The target was the DNA ligase D 3'-phosphoesterase domain-containing protein.

Target sequence: MARGRKLDEYRRKRDLKRSGEPAGGRGKGATDRFVIQRHEASRLHYDLRLQVGDVLVSWAVPKGPSLDPRDKRLAVQTEDHPLDYLVFEGRIPAGEYGAGTMIVWDTGTYENVTAKRGRPIAMADAVEHGHVSFRLEGEKLSGGFALSRMGEGRNWLLIKKDDEGADRRRKPAKTQLASVLTGRTNRDLA

Starting minibinder sequence: SLEEILRSEAKRRRLERRAREKGIDFVVYAGAAVFSLARRMGRSYPEALEAAMAYMQRMERLRQ

Co-folded model of the target and the binder:
């Protein structure tokens, strides 16, 4: 079993007593959850995390998600995170890895809809192969999205599918800045 | 140095051409390229992400 080792990079980069971030452990997750966190670090970015088994597979999305199907947003895959991060909000002190403030900008369930030649592809395999199709049921975002890897590295494109959740005019990453869990903004946590 | 490469007008034009060839928005393509370059030059993931985001923001300002 390598579940405890999936978080080795997460733990190695951090002093969890100082940062206040979850330490993690064996997961108890039974649902397919997602979280998008708004992270005001040295530069503002968003973190998209999808539950895959007992960890959160994670991407940093510099410009945040878009509702416009014409937009292809850069998503850089980062280390897996513990499931407790699904609800993490807080300030990570200066000097620590990832210093800044973090709120839960959106959260909910997701459905893996990745298929090849009509056959469903398990989420872990979809991530490994570099293409994931999924539907979000969040407070801010809904409907289909895709993540597609740009070659063999950690750079991906995040794309909104042209469905009922699409909107070429609204820009929630710019206009809806409050946490869906607490109503707080990054400024409230500073 | 990475900073000298990223100030290069020739590098920027090369990235613009490659983004067009692949049908990807220039700022997005450039961000990905800068992240990969920084990683190849030995920068950590956070440092490479910072470099990519800084370059993306500068390129956005230039095209406005």
């Amino acid at each position: 079993m390598a579940r405890g080792r999936k978080l080795d990079e997460y733990r190695r980069k951090r002093d969890l007593k100082r940062s206040g971030e979850p330490a993690g452990g064996r997961g108890k997750g039974a649902t397919d959850r997602f979280v998008i966190q708004r992270h005001e670090a040295s530069r503002l970015h968003y973190d998209l995390r999808l539950q895959v088994g007992d960890v959160l597979v994670s991407w940093a999305v510099p410009k945040g998600p878009s509702l416009d199907p014409r937009d292809k947003r850069l998503a850089v895959q980062t280390e897996d995170h513990p499931l407790d991060y699904l609800v993490f909000e807080g300030r990570i002190p200066a000097g620590e890895y990832g210093a800044g403030t973090m709120i839960v900008w959106d959260t909910g369930t997701y459905e893996n809809v990745t298929a090849k030649r009509g056959r469903p592809i398990a989420m872990a395999d979809a991530v490994e192969h570099g293409h994931v199709s999924f539907r979000l049921e969040g407070e801010k975002l809904s409907g289909g999205f895709a993540l597609s890897r740009m070659g063999e590295g950690r750079n991906w494109l995040l794309i909104k599918k042209d469905d009922e959740g699409a909107d070429r005019r609204r820009k929630p990453a710019k206009t809806q800045l409050a946490s869906v869990l607490t109503g707080r903004t990054n400024r409230d946590l500073a | 140095s990475l900073e000298e490469i990223l100030r290069s007008e020739a590098k920027r034009r090369r990235l613009e051409r490659r983004a067009r060839e692949k049908g990807i928005d220039f700022v997005v393509y450039a961000g990905a390229a800068v992240f990969s370059l920084a990683r190849r030059m030995g920068r950590s993931y956070p440092e490479a992400l910072e470099a990519a985001m800084a370059y993306m923001q500068r390129m956005e300002r230039l095209r406005q």

All structures here were predicted, and every effect on binding was judged from a computed assessment of the interface rather than measured.

The first step changed the binder's E to R at position 50, and the variant scored far below the starting design, which remained the baseline. E50, on helix 4, had formed a hydrogen bond with target S42 and lain against target R43 in a salt bridge. With arginine there, the binder could not be placed reliably on the target. The likely cause was the charge reversal, which put a positive side chain where a negative one had paired with R43.

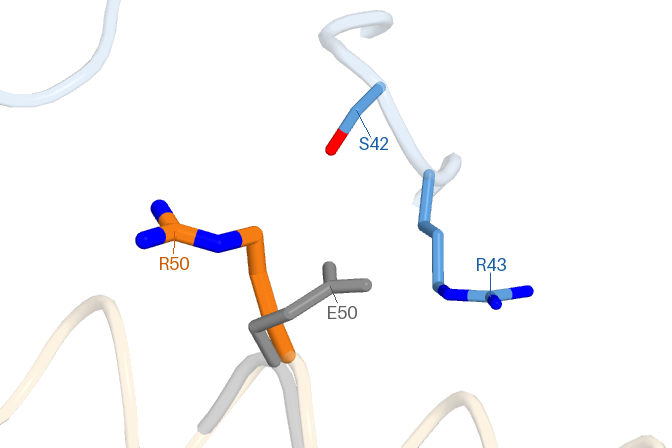
E to R at binder position 50, with the old side chain in gray, the new one in orange, and target residues S42 and R43 in blue. Each close-up shows one of several predicted models, with close polar atoms joined by dashes; only those that persist from model to model count as bonds in the text.

Changing A to Q at position 54 gave a design that scored below the baseline. The alanine had only grazed target R43, whereas the longer glutamine rested against it. Elsewhere, binder I24 met target L157 and binder M56 met target K63. These added contacts did not explain the drop, a reminder that touching more of a target need not improve a design. Alanine stayed.

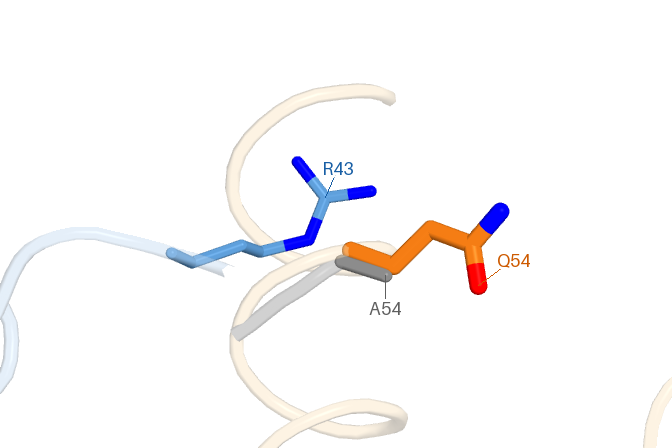
A to Q at binder position 54, beside target R43.

Next came F to T at position 35, which scored far below the baseline and was discarded. From helix 3, the phenylalanine ring had leaned on target V76. Threonine hardly reached target V76 and N155, although binder M56 gained a contact with target K63. A short, partly polar side chain probably could not cover the nonpolar valine as the ring had.

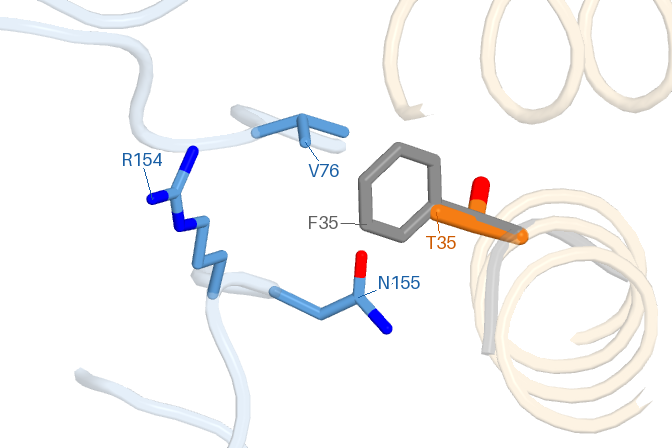
F to T at binder position 35, with target V76, R154 and N155.

With M to E at position 53, the design scored far below the baseline, so methionine remained. It had lain across target R43, H45 and P62. Glutamate kept R43 and P62 but lost H45, and binder Q57 stopped resting against target R43, while binder M56 reached target K63. A nearby arginine might seem to invite an acid, but the cost of partly burying a charge here may have outweighed any attraction.

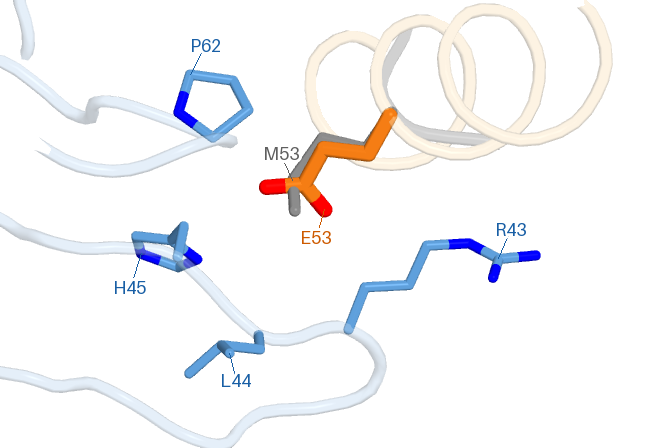
M to E at binder position 53, among target R43, L44, H45 and P62.

The following step, E to Y at position 60, scored below the baseline and was not kept. Glutamate had made a salt bridge with target K63, and tyrosine simply lay against that lysine. New contacts from binder I24 to target L157 and from binder Y29 to target M150 did not make up the difference. This suggested that K63 was better served by an opposite charge than by an aromatic surface.

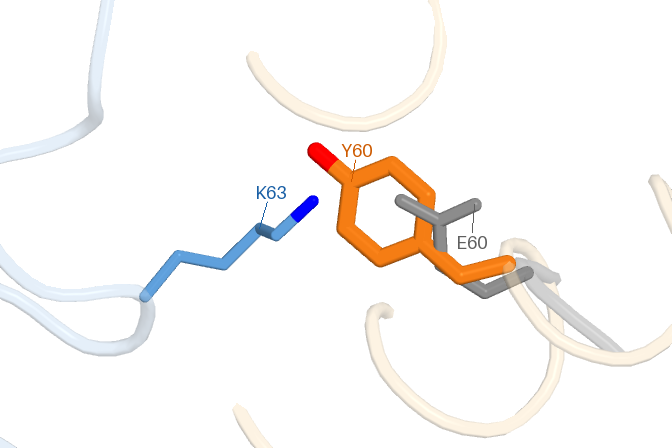
E to Y at binder position 60, next to target K63.

When the change was L to G at position 49, the result scored far below the baseline. Leucine had sat on target A60 and V76, a small hydrophobic patch, and the glycine variant yielded no trustworthy model of the complex. Removing the side chain presumably left that patch uncovered, and glycine's flexibility may also have unsettled the binder's helix 4. The change was dropped.

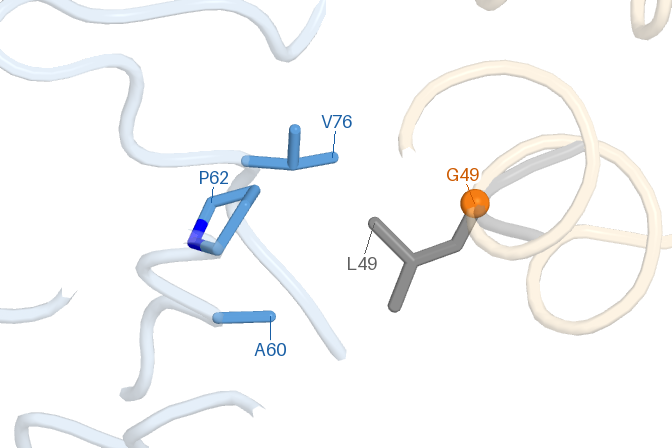
L to G at binder position 49, with the variant laid onto the earlier design's pose beside target A60, P62 and V76.

A change of Y to H at position 45 scored about level with the baseline, and tyrosine was retained. The tyrosine had rested on target R154. The binder's new histidine instead touched target T78 and formed a hydrogen bond to the backbone of target Q77. One polar ring had apparently traded its contacts for those of another at roughly equal value.

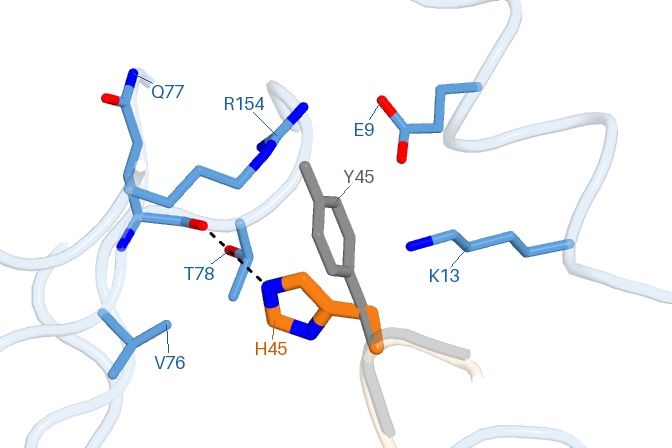
Y to H at binder position 45, with target E9, K13, V76, Q77, T78 and R154.

The variant carrying A to M at position 32 scored below the baseline. Alanine had fitted against target M150 and N155, with a hydrogen bond from its own backbone to N155. Methionine preserved all of this and reached target L74 as well, while binder V28 met target K72 and binder M56 met target K63. The contacts gave no clear reason for the decline, though the larger side chain may have crowded a close approach. Alanine was kept.

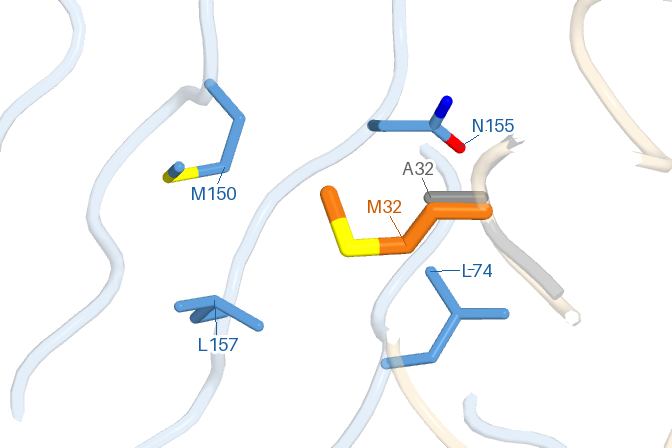
A to M at binder position 32, among target L74, M150, N155 and L157.

Changing M to Q at position 53 scored below the baseline, which stayed as it was. Glutamine still touched target R43 and P62 and added a hydrogen bond to the backbone of target L44, but it lost methionine's contact with target H45. Binder L49 picked up that histidine, binder M56 shifted from target P62 to K63, and binder Q57 no longer lay against target R43. In this setting, the hydrogen bond seemingly did not repay the lost packing.

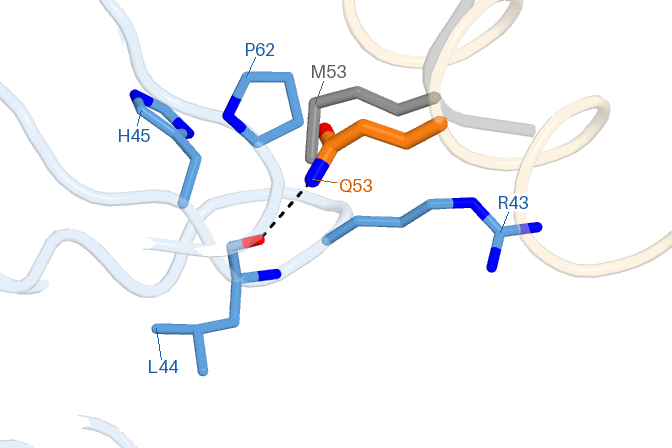
M to Q at binder position 53, with target R43, L44, H45 and P62.

The next step made the change M to N at position 53, and it scored far below the baseline and was set aside. Like glutamine, asparagine touched target R43 and P62, bonded to the backbone of target L44 and gave up target H45. Binder L49 again reached that histidine, binder M56 gained target K63, and binder Q57 lost its packing against target R43. Such similar contacts did not explain the larger fall, but the shorter side chain perhaps filled the space less well.

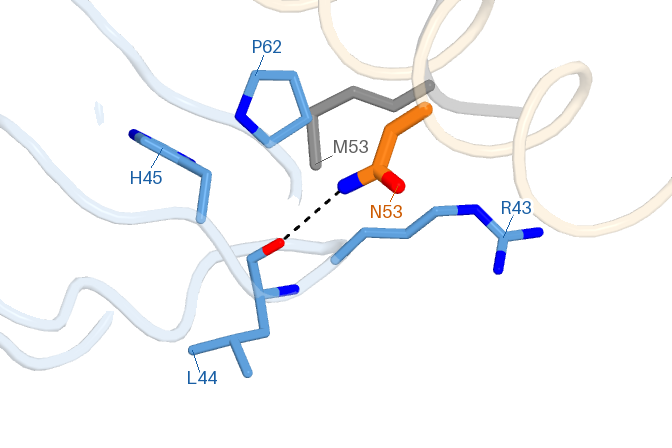
M to N at binder position 53, near target R43, L44, H45 and P62.

With L to F at position 49, the design scored above the baseline and took its place. Phenylalanine kept leucine's contacts with target A60 and V76 and extended to target H45 and P62. Read together with the glycine result, this pointed to a largely hydrophobic recess that leucine had only partly filled and that a broad, flat ring covered more completely.

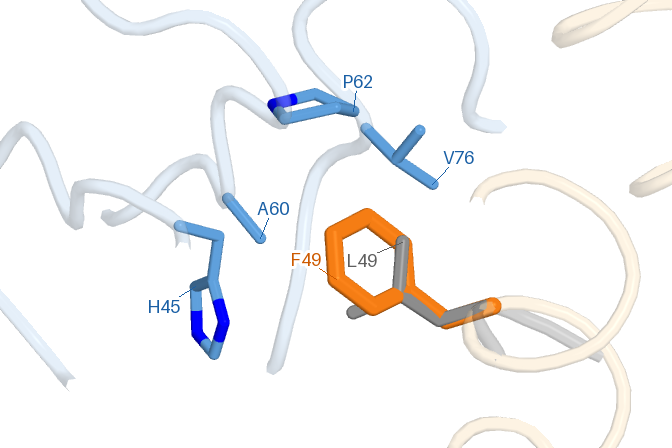
L to F at binder position 49, with target H45, A60, P62 and V76.

The change M to Q at position 53 was then made on the design carrying F49, and it scored above that baseline. Here methionine had touched target R43 and P62 but no longer target H45. Glutamine kept R43, let go of P62 and formed a hydrogen bond to the backbone of target L44. Plausibly, with binder F49 covering both H45 and P62 on the target, position 53 was free to exchange packing for a polar bond. The same change had thus given opposite outcomes depending on a neighbor one helical turn away. F49 and Q53 were both carried forward.

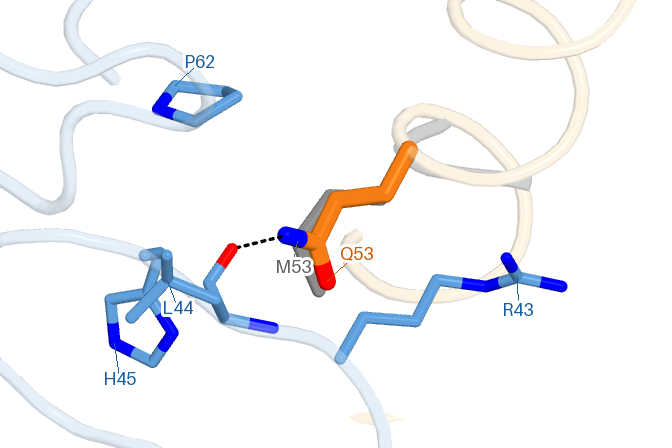
M to Q at binder position 53, surrounded by target R43, L44, H45 and P62.

Next, Y to N at position 45 scored far below the baseline and was rejected. In the current baseline, the tyrosine lay against target V76, Q77, T78 and R154 and formed a hydrogen bond to the V76 backbone. With asparagine, the prediction settled on no dependable arrangement of the two proteins. Since histidine had been tolerated, albeit in an earlier background, the position probably needed the reach and surface of a ring, which a small amide lacked.

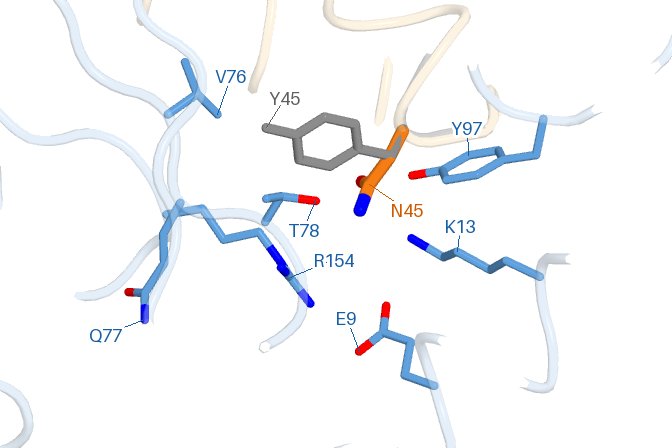
Y to N at binder position 45, with the variant superimposed on the earlier design's pose near target E9, K13, V76, Q77, T78, Y97 and R154.

A design with F to Q at position 35 scored far below the baseline, leaving phenylalanine in place. The ring had covered target V76, whereas the glutamine variant's placement was too uncertain for contacts to be read. Glutamine is longer than the threonine tried earlier, so extra length alone did not appear to substitute for a large nonpolar surface.

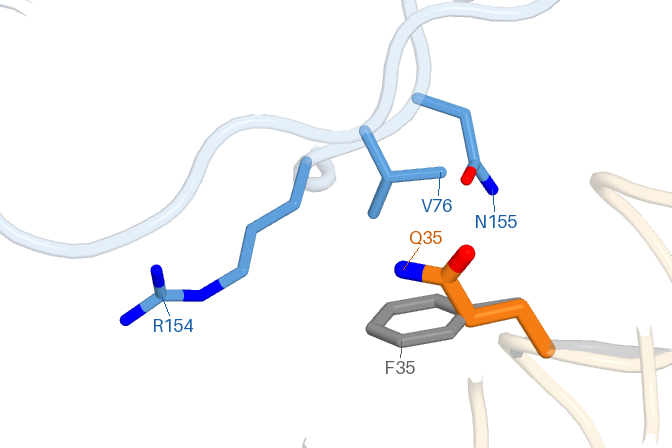
F to Q at binder position 35, with the variant overlaid on the earlier design's pose beside target V76, R154 and N155.

The change F to Y at position 35 scored below the baseline and was not adopted. Tyrosine touched target V76 just as phenylalanine had, but binder Y45 lost its hydrogen bond to the backbone of that valine and its packing against target V76 and Q77, while gaining target Y97. Keeping the ring probably limited the damage compared with threonine or glutamine, yet the added hydroxyl seemed to disturb another binder residue sharing the same patch.

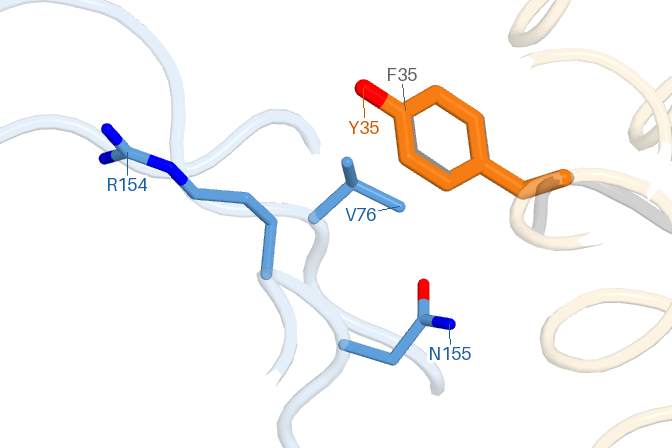
F to Y at binder position 35, with target V76, R154 and N155.

After V to E at position 28, the design scored above the baseline, and E28 joined F49 and Q53. Valine had touched target K72 and L74. Glutamate instead lay along target R73, made a salt bridge with it and formed a hydrogen bond to the backbone of target L74. Binder A32 gained target L74 and binder M56 gained target K63, although binder R63 also came near that lysine, a potentially repulsive pairing. The gain likely came from giving the carboxylate both a charged partner and a backbone partner, neither of which glutamate had bonded to at position 53.

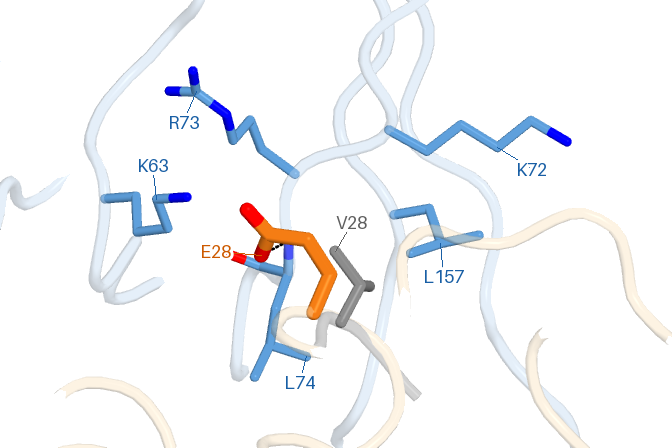
V to E at binder position 28, with target K63, K72, R73, L74 and L157.

Changing S to L at position 36 scored about the same as the baseline, so serine stayed. Its hydroxyl had formed a hydrogen bond with target N155, which leucine only brushed. Losing that bond at no evident cost suggested that it contributed little, perhaps because water could satisfy the same groups about as well.

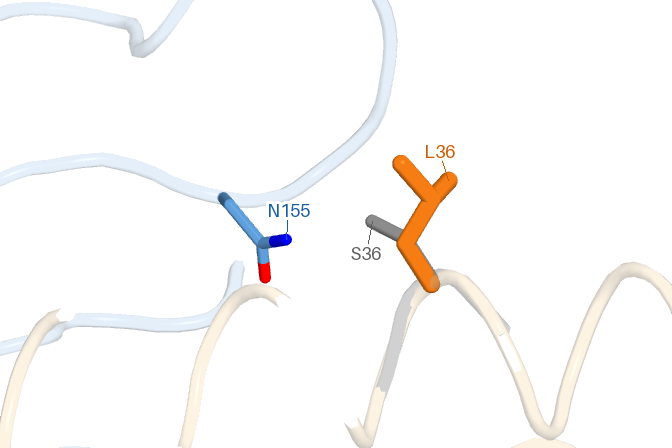
S to L at binder position 36, beside target N155.

The best design overall carried L to F at position 49, M to Q at position 53 and V to E at position 28. It scored far above the starting design, and its interface was predicted with confidence.

Final sequence: SLEEILRSEAKRRRLERRAREKGIDFVEYAGAAVFSLARRMGRSYPEAFEAAQAYMQRMERLRQ

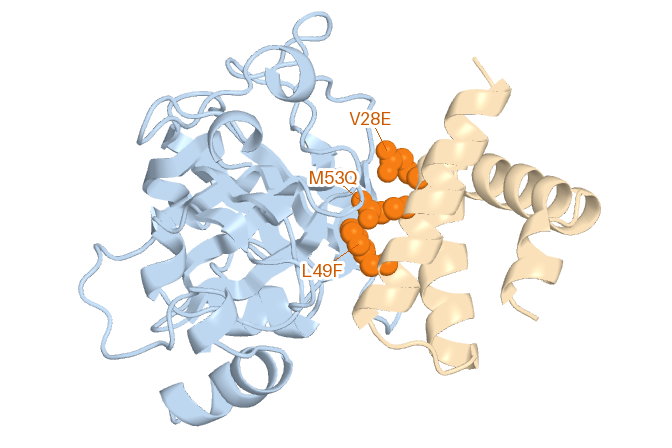
The whole final complex, with the target in pale blue, the binder in pale orange, and the side chains that differ from the start as orange spheres.

Taken together, the predictions favored a binder with aromatic side chains gathered around target V76. At binder position 49 they favored phenylalanine, which also spanned target H45, A60 and P62. At position 35 they preferred phenylalanine even to tyrosine. At position 45 they favored a polar ring, with tyrosine lying along target V76 to T78 and against target R154, and histidine doing about as well in the starting background.

Around this center, the predictions favored acids paired with the target's basic residues: binder E50 with target R43, binder E60 with target K63, and binder E28 with target R73. Glutamine at binder position 53, bonded to the backbone of target L44, was preferred to methionine only once F49 was present. Alanine fared better than the longer side chains tried at binder positions 32 and 54, while position 36 accepted either serine or leucine.

For predicted binding, the binder changes most to be avoided were reversing the charge at position 50, removing the side chain at 49, replacing the rings at 35 or 45 with smaller, nonaromatic polar groups, and placing glutamate or asparagine at 53.